Researcher: The target is methylated-DNA--protein-cysteine methyltransferase from Corynebacterium.

Target sequence: MLIDSPIGPLSLSASGTGLTGISFGGPDGPPTPLLLDAARQLADYFAGTRRLFDVPLDLPAAGFRAAAQARLAEIPYGRTVTYAELAAMSGNPRAVRAAGSACATNPLPIIRPCHRVLRSDGSLGGYRGGLDAKRWLLDHEKRMSGTGGAPAQSNRS

Starting minibinder: MALSPEEFRERLNRKRLKQFRRALRRAYRHFLALFEATGDAATALQYLIDKLLIAFKIYASMGVPLTKRELKRYVRKARREIRRRRR

The two are predicted to dock like this:
């Protein structure tokens, strides 16, 4: 099911039990109650009225990649971590490249917030939706946090 | 040069308004397809309303000055289509 967003079109997919994917662009398709609920929550997020998602997920659970992708949801709204910190949170502090790959293959961007993961020098690194989308999401969350949001890097440490 | 900040905002709003109207038309086409496939008027109409409101919230969040008038027009159109197929 395709929806528009401030970062371009998003295609949502689900199984009978949970959300399975968000793509940047991609096919349209029939709505379901689960897909409509996910879309409403994303619309609330873009409006700045939602910080946490409570949509059922149907995703792989085994292996380091799945562990790292699950840990993304623990990064607080309006905050960031480095790829090395994500690797440590995921049970292997040496697996920095694998943490990067987990972000690049994240099936649920935004809901599992891989946009909140940066390089150690504070640069964006990569993002499946492109760096303009990653910057927009970070700026959106900073602006909506309502705390010390001066333009100068006040939320960086 | 080019556009003043006000002129740029007006052009951006016109572009986003066209995108919004395309999203409403797409939602209506999905209503027709779902109603034709299932015959379930209540479900098809509810899904249309949900999609119209989602699109409205998203485009309003981008700062597009919107009213619900076009949404209401599509709901009335859908209700007329349901009555037409029921005789």
């Amino acid at each position: 099911m395709l929806i528009d967003s401030p970062i371009g079109p998003l295609s949502l997919s689900a199984s009978g039990t949970g959300l399975t994917g968000i793509s940047f662009g991609g096919p349209d398709g029939p709505p379901t109650p689960l897909l409509l609920d996910a879309a409403r929550q994303l619309a609330d997020y873009f409006a700045g009225t939602r910080r946490l998602f409570d949509v059922p997920l149907d995703l792989p659970a085994a292996g380091f990649r799945a562990a790292a992708q699950a840990r993304l949801a623990e990064i607080p709204y309006g905050r960031t971590v480095t790829y090395a910190e994500l690797a440590a949170m995921s049970g292997n502090p040496r697996a920095v490249r694998a943490a990067g790959s987990a972000c690049a293959t994240n099936p649920l961007p935004i809901i599992r917030p891989c946009h909140r993961v940066l390089r150690s020098d504070g640069s964006l690194g990569g993002y499946r939706g492109g760096l303009d989308a990653k910057r927009w999401l970070l700026d959106h969350e900073k602006r909506m946090s309502g705390t010390g949001g001066a333009p100068a890097q006040s939320n960086r440490s | 040069m080019a556009l003043s900040p006000e002129e740029f905002r007006e052009r951006l709003n016109r572009k986003r308004l066209k995108q919004f109207r395309r999203a409403l038309r797409r939602a209506y086409r999905h209503f027709l397809a779902l109603f034709e496939a299932t015959g379930d008027a209540a479900t098809a109409l509810q899904y249309l309303i949900d999609k119209l409101l989602i699109a409205f919230k998203i485009y309003a969040s981008m700062g597009v000055p919107l009213t619900k008038r076009e949404l209401k027009r599509y709901v009335r159109k859908a209700r007329r289509e349901i009555r037409r197929r029921r005789r």

Modeller: All structures and binding effects here are computed predictions that only experiments could confirm.

Researcher: The first step makes the binder changes D50R/Y59F. What happens?

Modeller: The pair is predicted to diminish binding. The binder sits differently, with position 50 trading a salt bridge to target Arg40 for one to target Asp44. Binder Tyr59 hydrogen-bonds to target Asp4, whereas phenylalanine, lacking the hydroxyl, finds no lasting contact. Either change could be responsible.

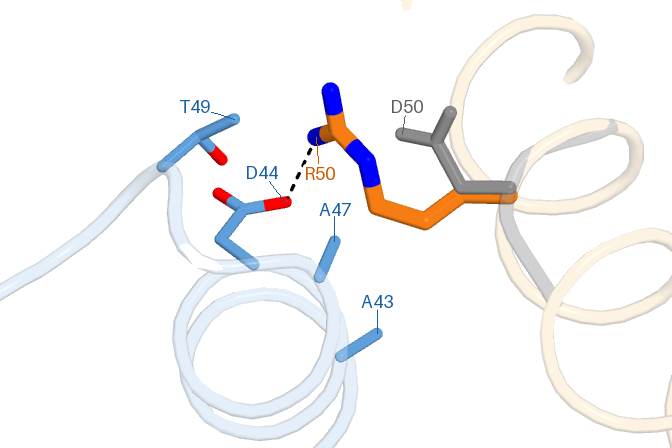
D50R near target Ala43, Asp44 and Ala47, with the old binder overlaid on the new pose (old side chain gray, new orange, target blue). Only one of the repeated predictions is pictured each time, with dashes for its possible hydrogen bonds; the discussion ignores those that don't recur across predictions.

Researcher: What about M62V on the starting design?

Modeller: It ranks far lower. Binder Met62 lies against target Ser5 and Pro6, while the shorter, branched valine reaches only Pro6. Binder His30 gains contact with target Pro31, but reach along the Ser5 loop seems to matter more.

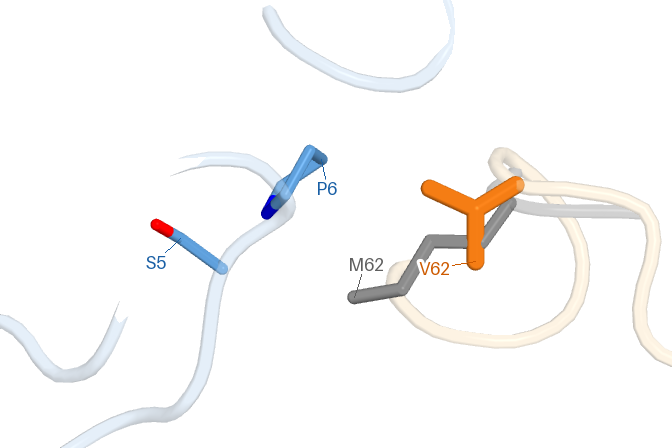
M62V beside target Ser5 and Pro6.

Researcher: And K51R/S61D?

Modeller: That is predicted to be very damaging. Binder Lys51 and Ser61 originally rest on target Pro31 and Ala47, respectively. The variant cannot be placed reliably, so crowding by arginine or an unpaired charge near Ala47 are only possible explanations.

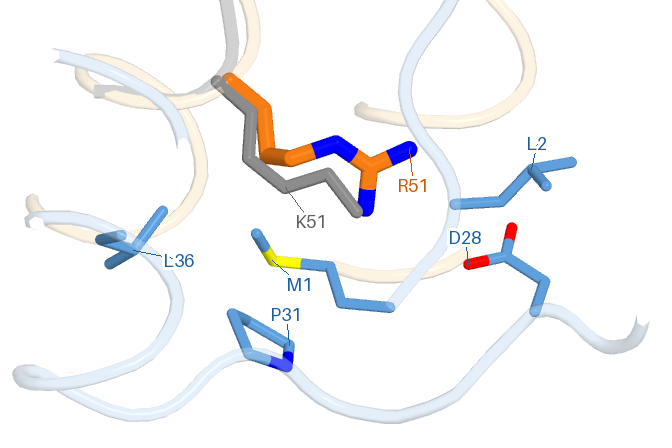
K51R overlaid on the earlier pose, near target Met1, Pro31 and Leu36.

Researcher: How does K57E/K72R fare?

Modeller: It ranks higher and becomes the best design so far. Binder Glu57 keeps lysine's contacts with target Ala43 and Ala47, but replaces a salt bridge to target Asp44 with neighbouring negative charges. Binder position 72, in the third helix, has no stable target contact either way. These contacts don't explain the gain.

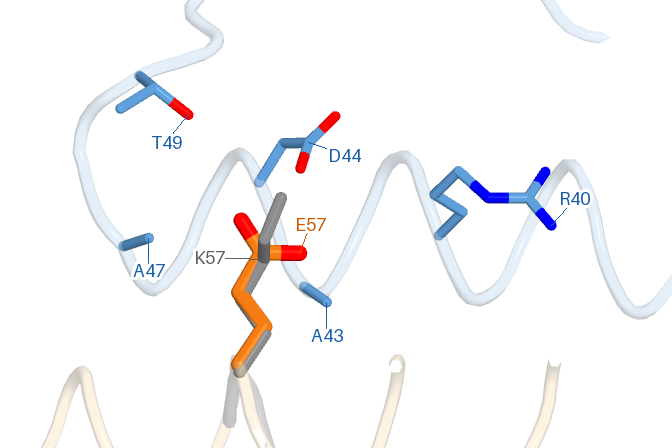
K57E among target Ala43, Asp44 and Ala47.

Researcher: With those carried forward, what does Y47M/S61Q do?

Modeller: It is predicted to diminish binding. Binder Tyr47 spreads its ring over target Pro31, Pro33 and Leu36, and methionine retains only Leu36. Binder Gln61 loses serine's contact with target Ala47. The binder shifts, gaining contacts through its first helix that apparently fail to offset lost packing along the second.

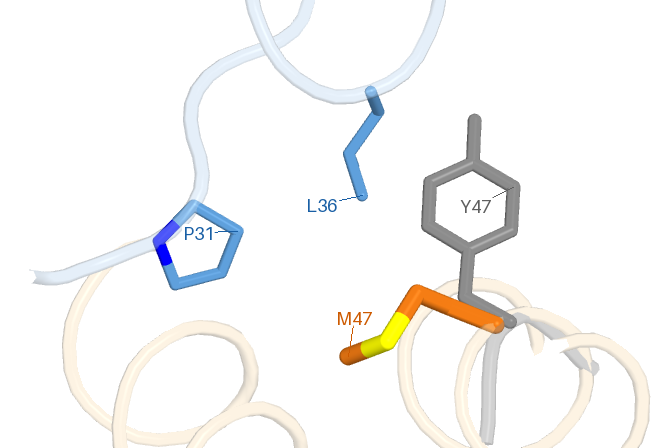
Y47M near target Pro31 and Leu36, with the old binder overlaid on the new pose.

Researcher: What is the prediction for I58M/M62L?

Modeller: It ranks far lower. Binder Ile58 nestles against target Ile3, Asp4 and Ala43, beside the loop that binder Met62 covers. Both replacements are hydrophobic, yet no dependable arrangement emerges, suggesting that shape matters at one or both sites.

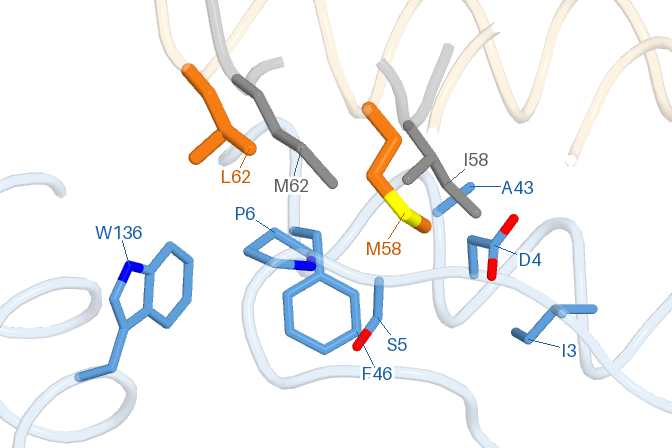
I58M/M62L near target Ile3, Asp4, Ser5, Pro6 and Ala43.

Researcher: And D50E by itself?

Modeller: It is predicted to be tolerated, ranking about level, so binder Asp50 stays. The longer glutamate still meets target Leu36 but loses the salt bridge to target Arg40, which suggests that bridge is dispensable here.

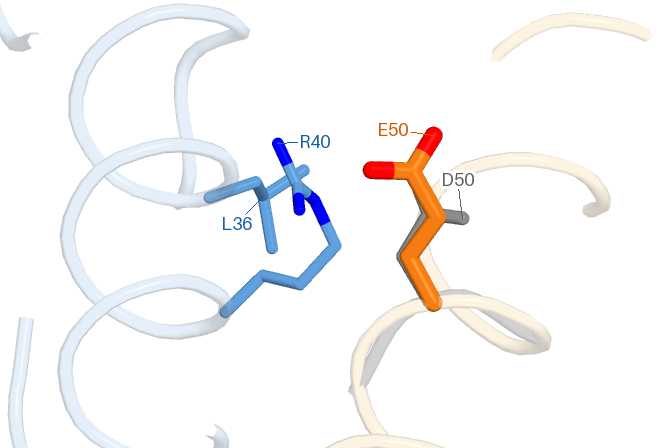
D50E beside target Leu36 and Arg40.

Researcher: What about A23I, in the first helix?

Modeller: It is predicted to diminish binding sharply. Binder Ala23 just grazes target Asp4, and with isoleucine the binder has no convincing placement. There may be too little room for a bulky, branched side chain.

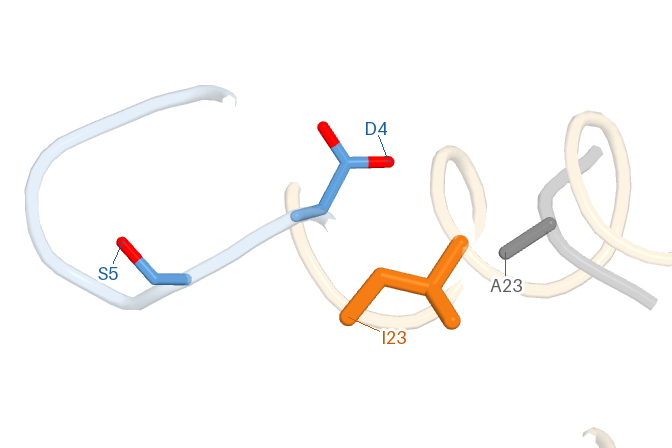
A23I near target Asp4 and Ser5.

Researcher: How does Y28G compare?

Modeller: It ranks far lower. Neither tyrosine nor glycine at binder position 28 holds a target contact, yet the binder docks differently. Glycine might loosen the helix, but the contacts offer no direct explanation.

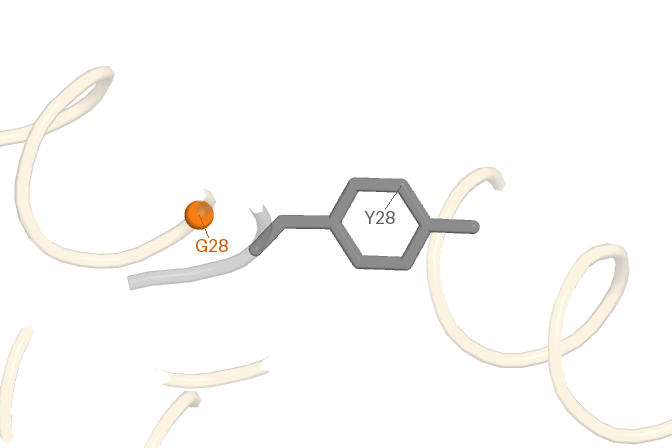
Y28G, with no target residue near enough to draw.

Researcher: The next step is Y28G/L34Q/E57D. What happens?

Modeller: It is predicted to be advantageous, and all three changes are kept. Binder Gly28 still has no steady partner, while Gln34 newly brushes target Pro30 and Pro31. Binder Asp57 forms a salt bridge with target Arg40, whereas glutamate sat close to the negative target Asp44. The backbone of binder Leu53 also hydrogen-bonds to Arg40. Better charge pairing may help, but no change is isolated, and the effect of Y28G seems to depend on its context.

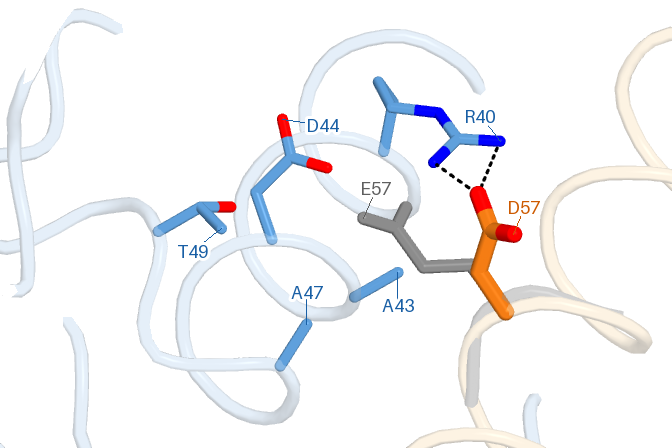
E57D near target Arg40, Ala43 and Asp44.

Researcher: From there, what about Q19L/A23V?

Modeller: The pair ranks lower. Binder Leu19 loses glutamine's faint contact with target Asp4, while Val23 skims it as alanine does. The cost may be indirect: binder Arg26 loses its salt bridge to Asp4, and binder Leu53 its backbone bond to target Arg40.

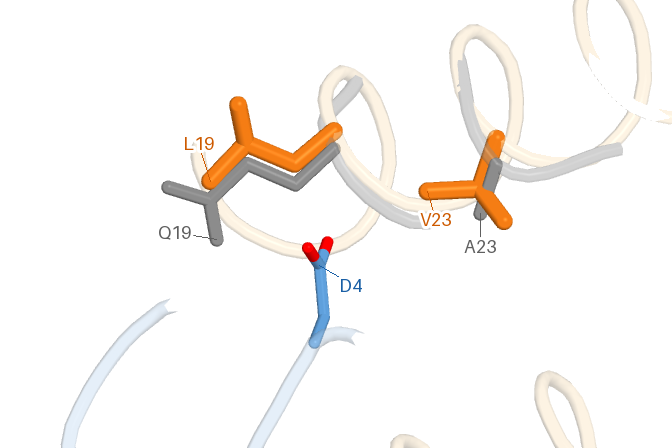
Q19L/A23V beside target Asp4.

Researcher: What does K51S do?

Modeller: It is predicted to boost binding and joins the best design so far. Binder Lys51 leans on target Pro31 and Leu36, whereas serine only brushes those and target Met1. The backbone bond from binder Leu53 to target Arg40 also disappears. Lost contacts don't explain a gain, though a small neutral residue may be cheaper to bury beside this nonpolar patch.

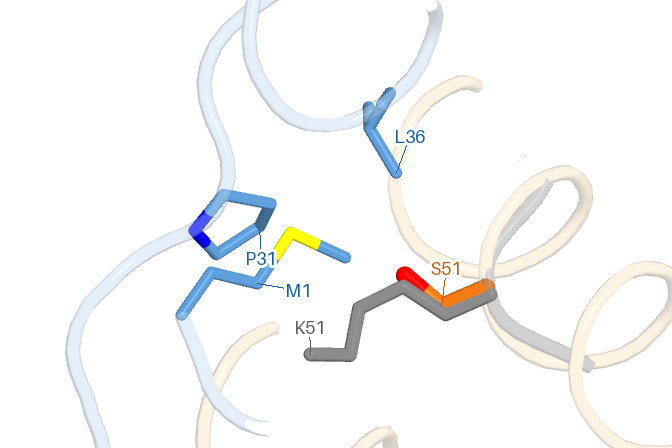
K51S near target Met1, Pro31 and Leu36.

Researcher: And I58N/S61I?

Modeller: That is predicted to be severely damaging, with no trustworthy bound arrangement. Binder Asn58 would bring a polar amide to where isoleucine meets target Ile3, Asp4 and Ala43, and binder Ile61 would add bulk where serine meets target Ala47. Either could spoil the fit.

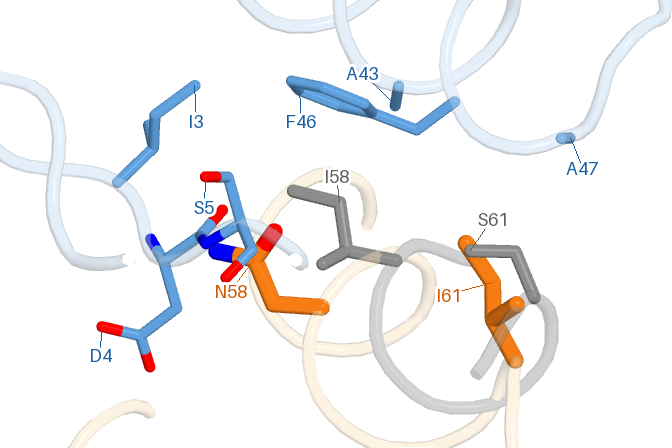
I58N/S61I overlaid on the earlier pose, near target Ile3, Asp4, Ala43 and Ala47.

Researcher: How does Q34L/D50E/S51R fare?

Modeller: It ranks far lower. Binder Leu34 moves from the edge of target Pro31 onto Leu36, while binder Glu50 gives up Leu36 and the salt bridge to target Arg40. Binder Arg51 reaches target Ile3 and hydrogen-bonds to the backbone of Asp4. The binder shifts, and despite new contacts with target Met1 and Asp28, its His30 leaves target Gly29 and its Tyr47 leaves target Pro31. That displacement may outweigh the gains.

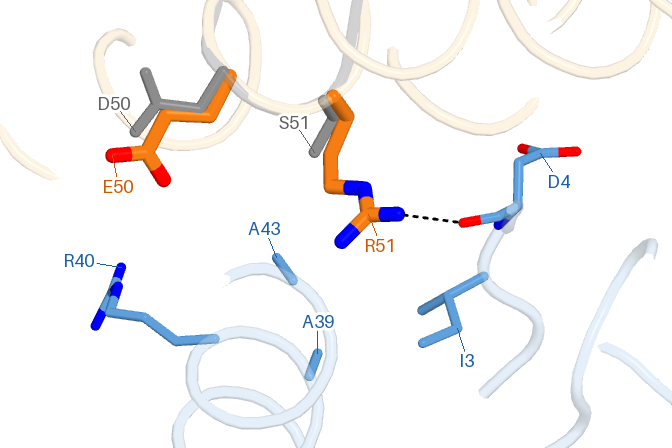
D50E/S51R near target Ile3, Asp4 and Arg40, with the old binder overlaid on the new pose.

Researcher: What about Q34V/I58Q?

Modeller: It is predicted to diminish binding greatly. Binder Val34 sits more fully against target Pro31, but binder Gln58 keeps only target Ala43, losing Ile3 and Asp4. Although binder Ala23 now meets Asp4, binder Tyr59 loses its hydrogen bond there, and binder His30 and Asp50 shed packing. Polarity at position 58 is a plausible cause, though it isn't isolated.

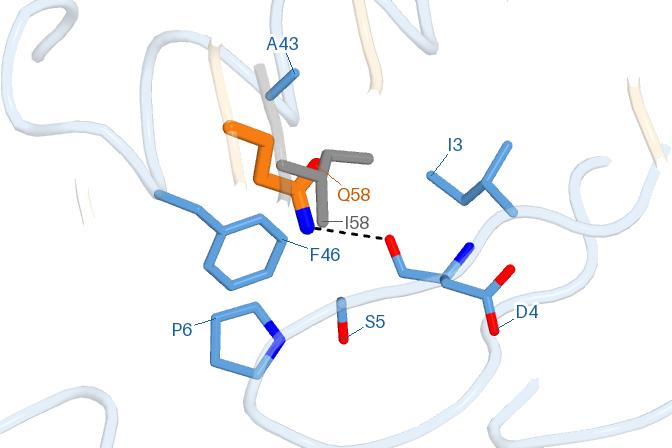
I58Q near target Ile3, Asp4 and Ala43.

Researcher: Which design is best overall?

Modeller: The one carrying Y28G/L34Q/K51S/K57D/K72R, which ranks far higher than the start and has a confidently predicted interface.

Final sequence: MALSPEEFRERLNRKRLKQFRRALRRAGRHFLAQFEATGDAATALQYLIDSLLIAFDIYASMGVPLTKRELRRYVRKARREIRRRRR

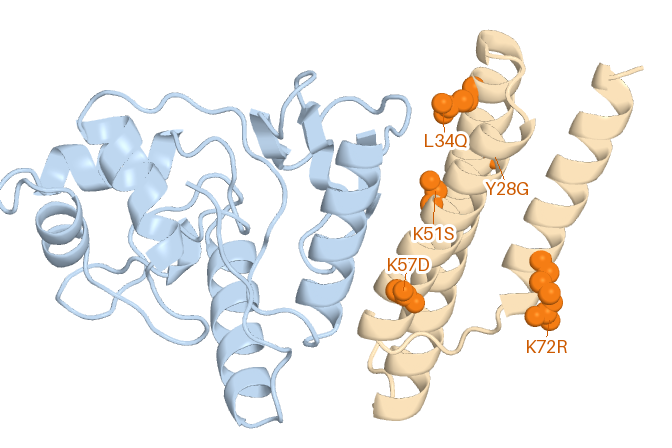
The final complex, with the target pale blue, the binder pale orange and side chains that differ from the start as orange spheres.

Researcher: What does this target want from a binder?

Modeller: The predictions favor a closely fitted, largely hydrophobic face on the binder's second helix. That means aromatic Tyr47 over target Pro31, Pro33 and Leu36; Ile54 against target Ala39 and Arg40; branched Ile58 on target Ile3, Asp4 and Ala43; and a long Met62 reaching target Ser5 and Pro6.

Polar partners surround that face. Binder Arg26 and Tyr59 engage target Asp4, binder His30 hydrogen-bonds to target Asp28 and the Gly29 backbone, and binder Asp50 pairs with target Arg40, though glutamate alone is tolerated there. Small serine is favored at binder position 51. The higher-ranked designs also carry an acid at 57, but its role is uncertain, since in the final model it lies near target Asp44 without the Arg40 bridge.

The predictions disfavor bulk at binder position 23 and valine at 62. From combined changes only, they also caution against polar residues at 58, arginine at 51, larger residues at 61 and replacing either interface tyrosine.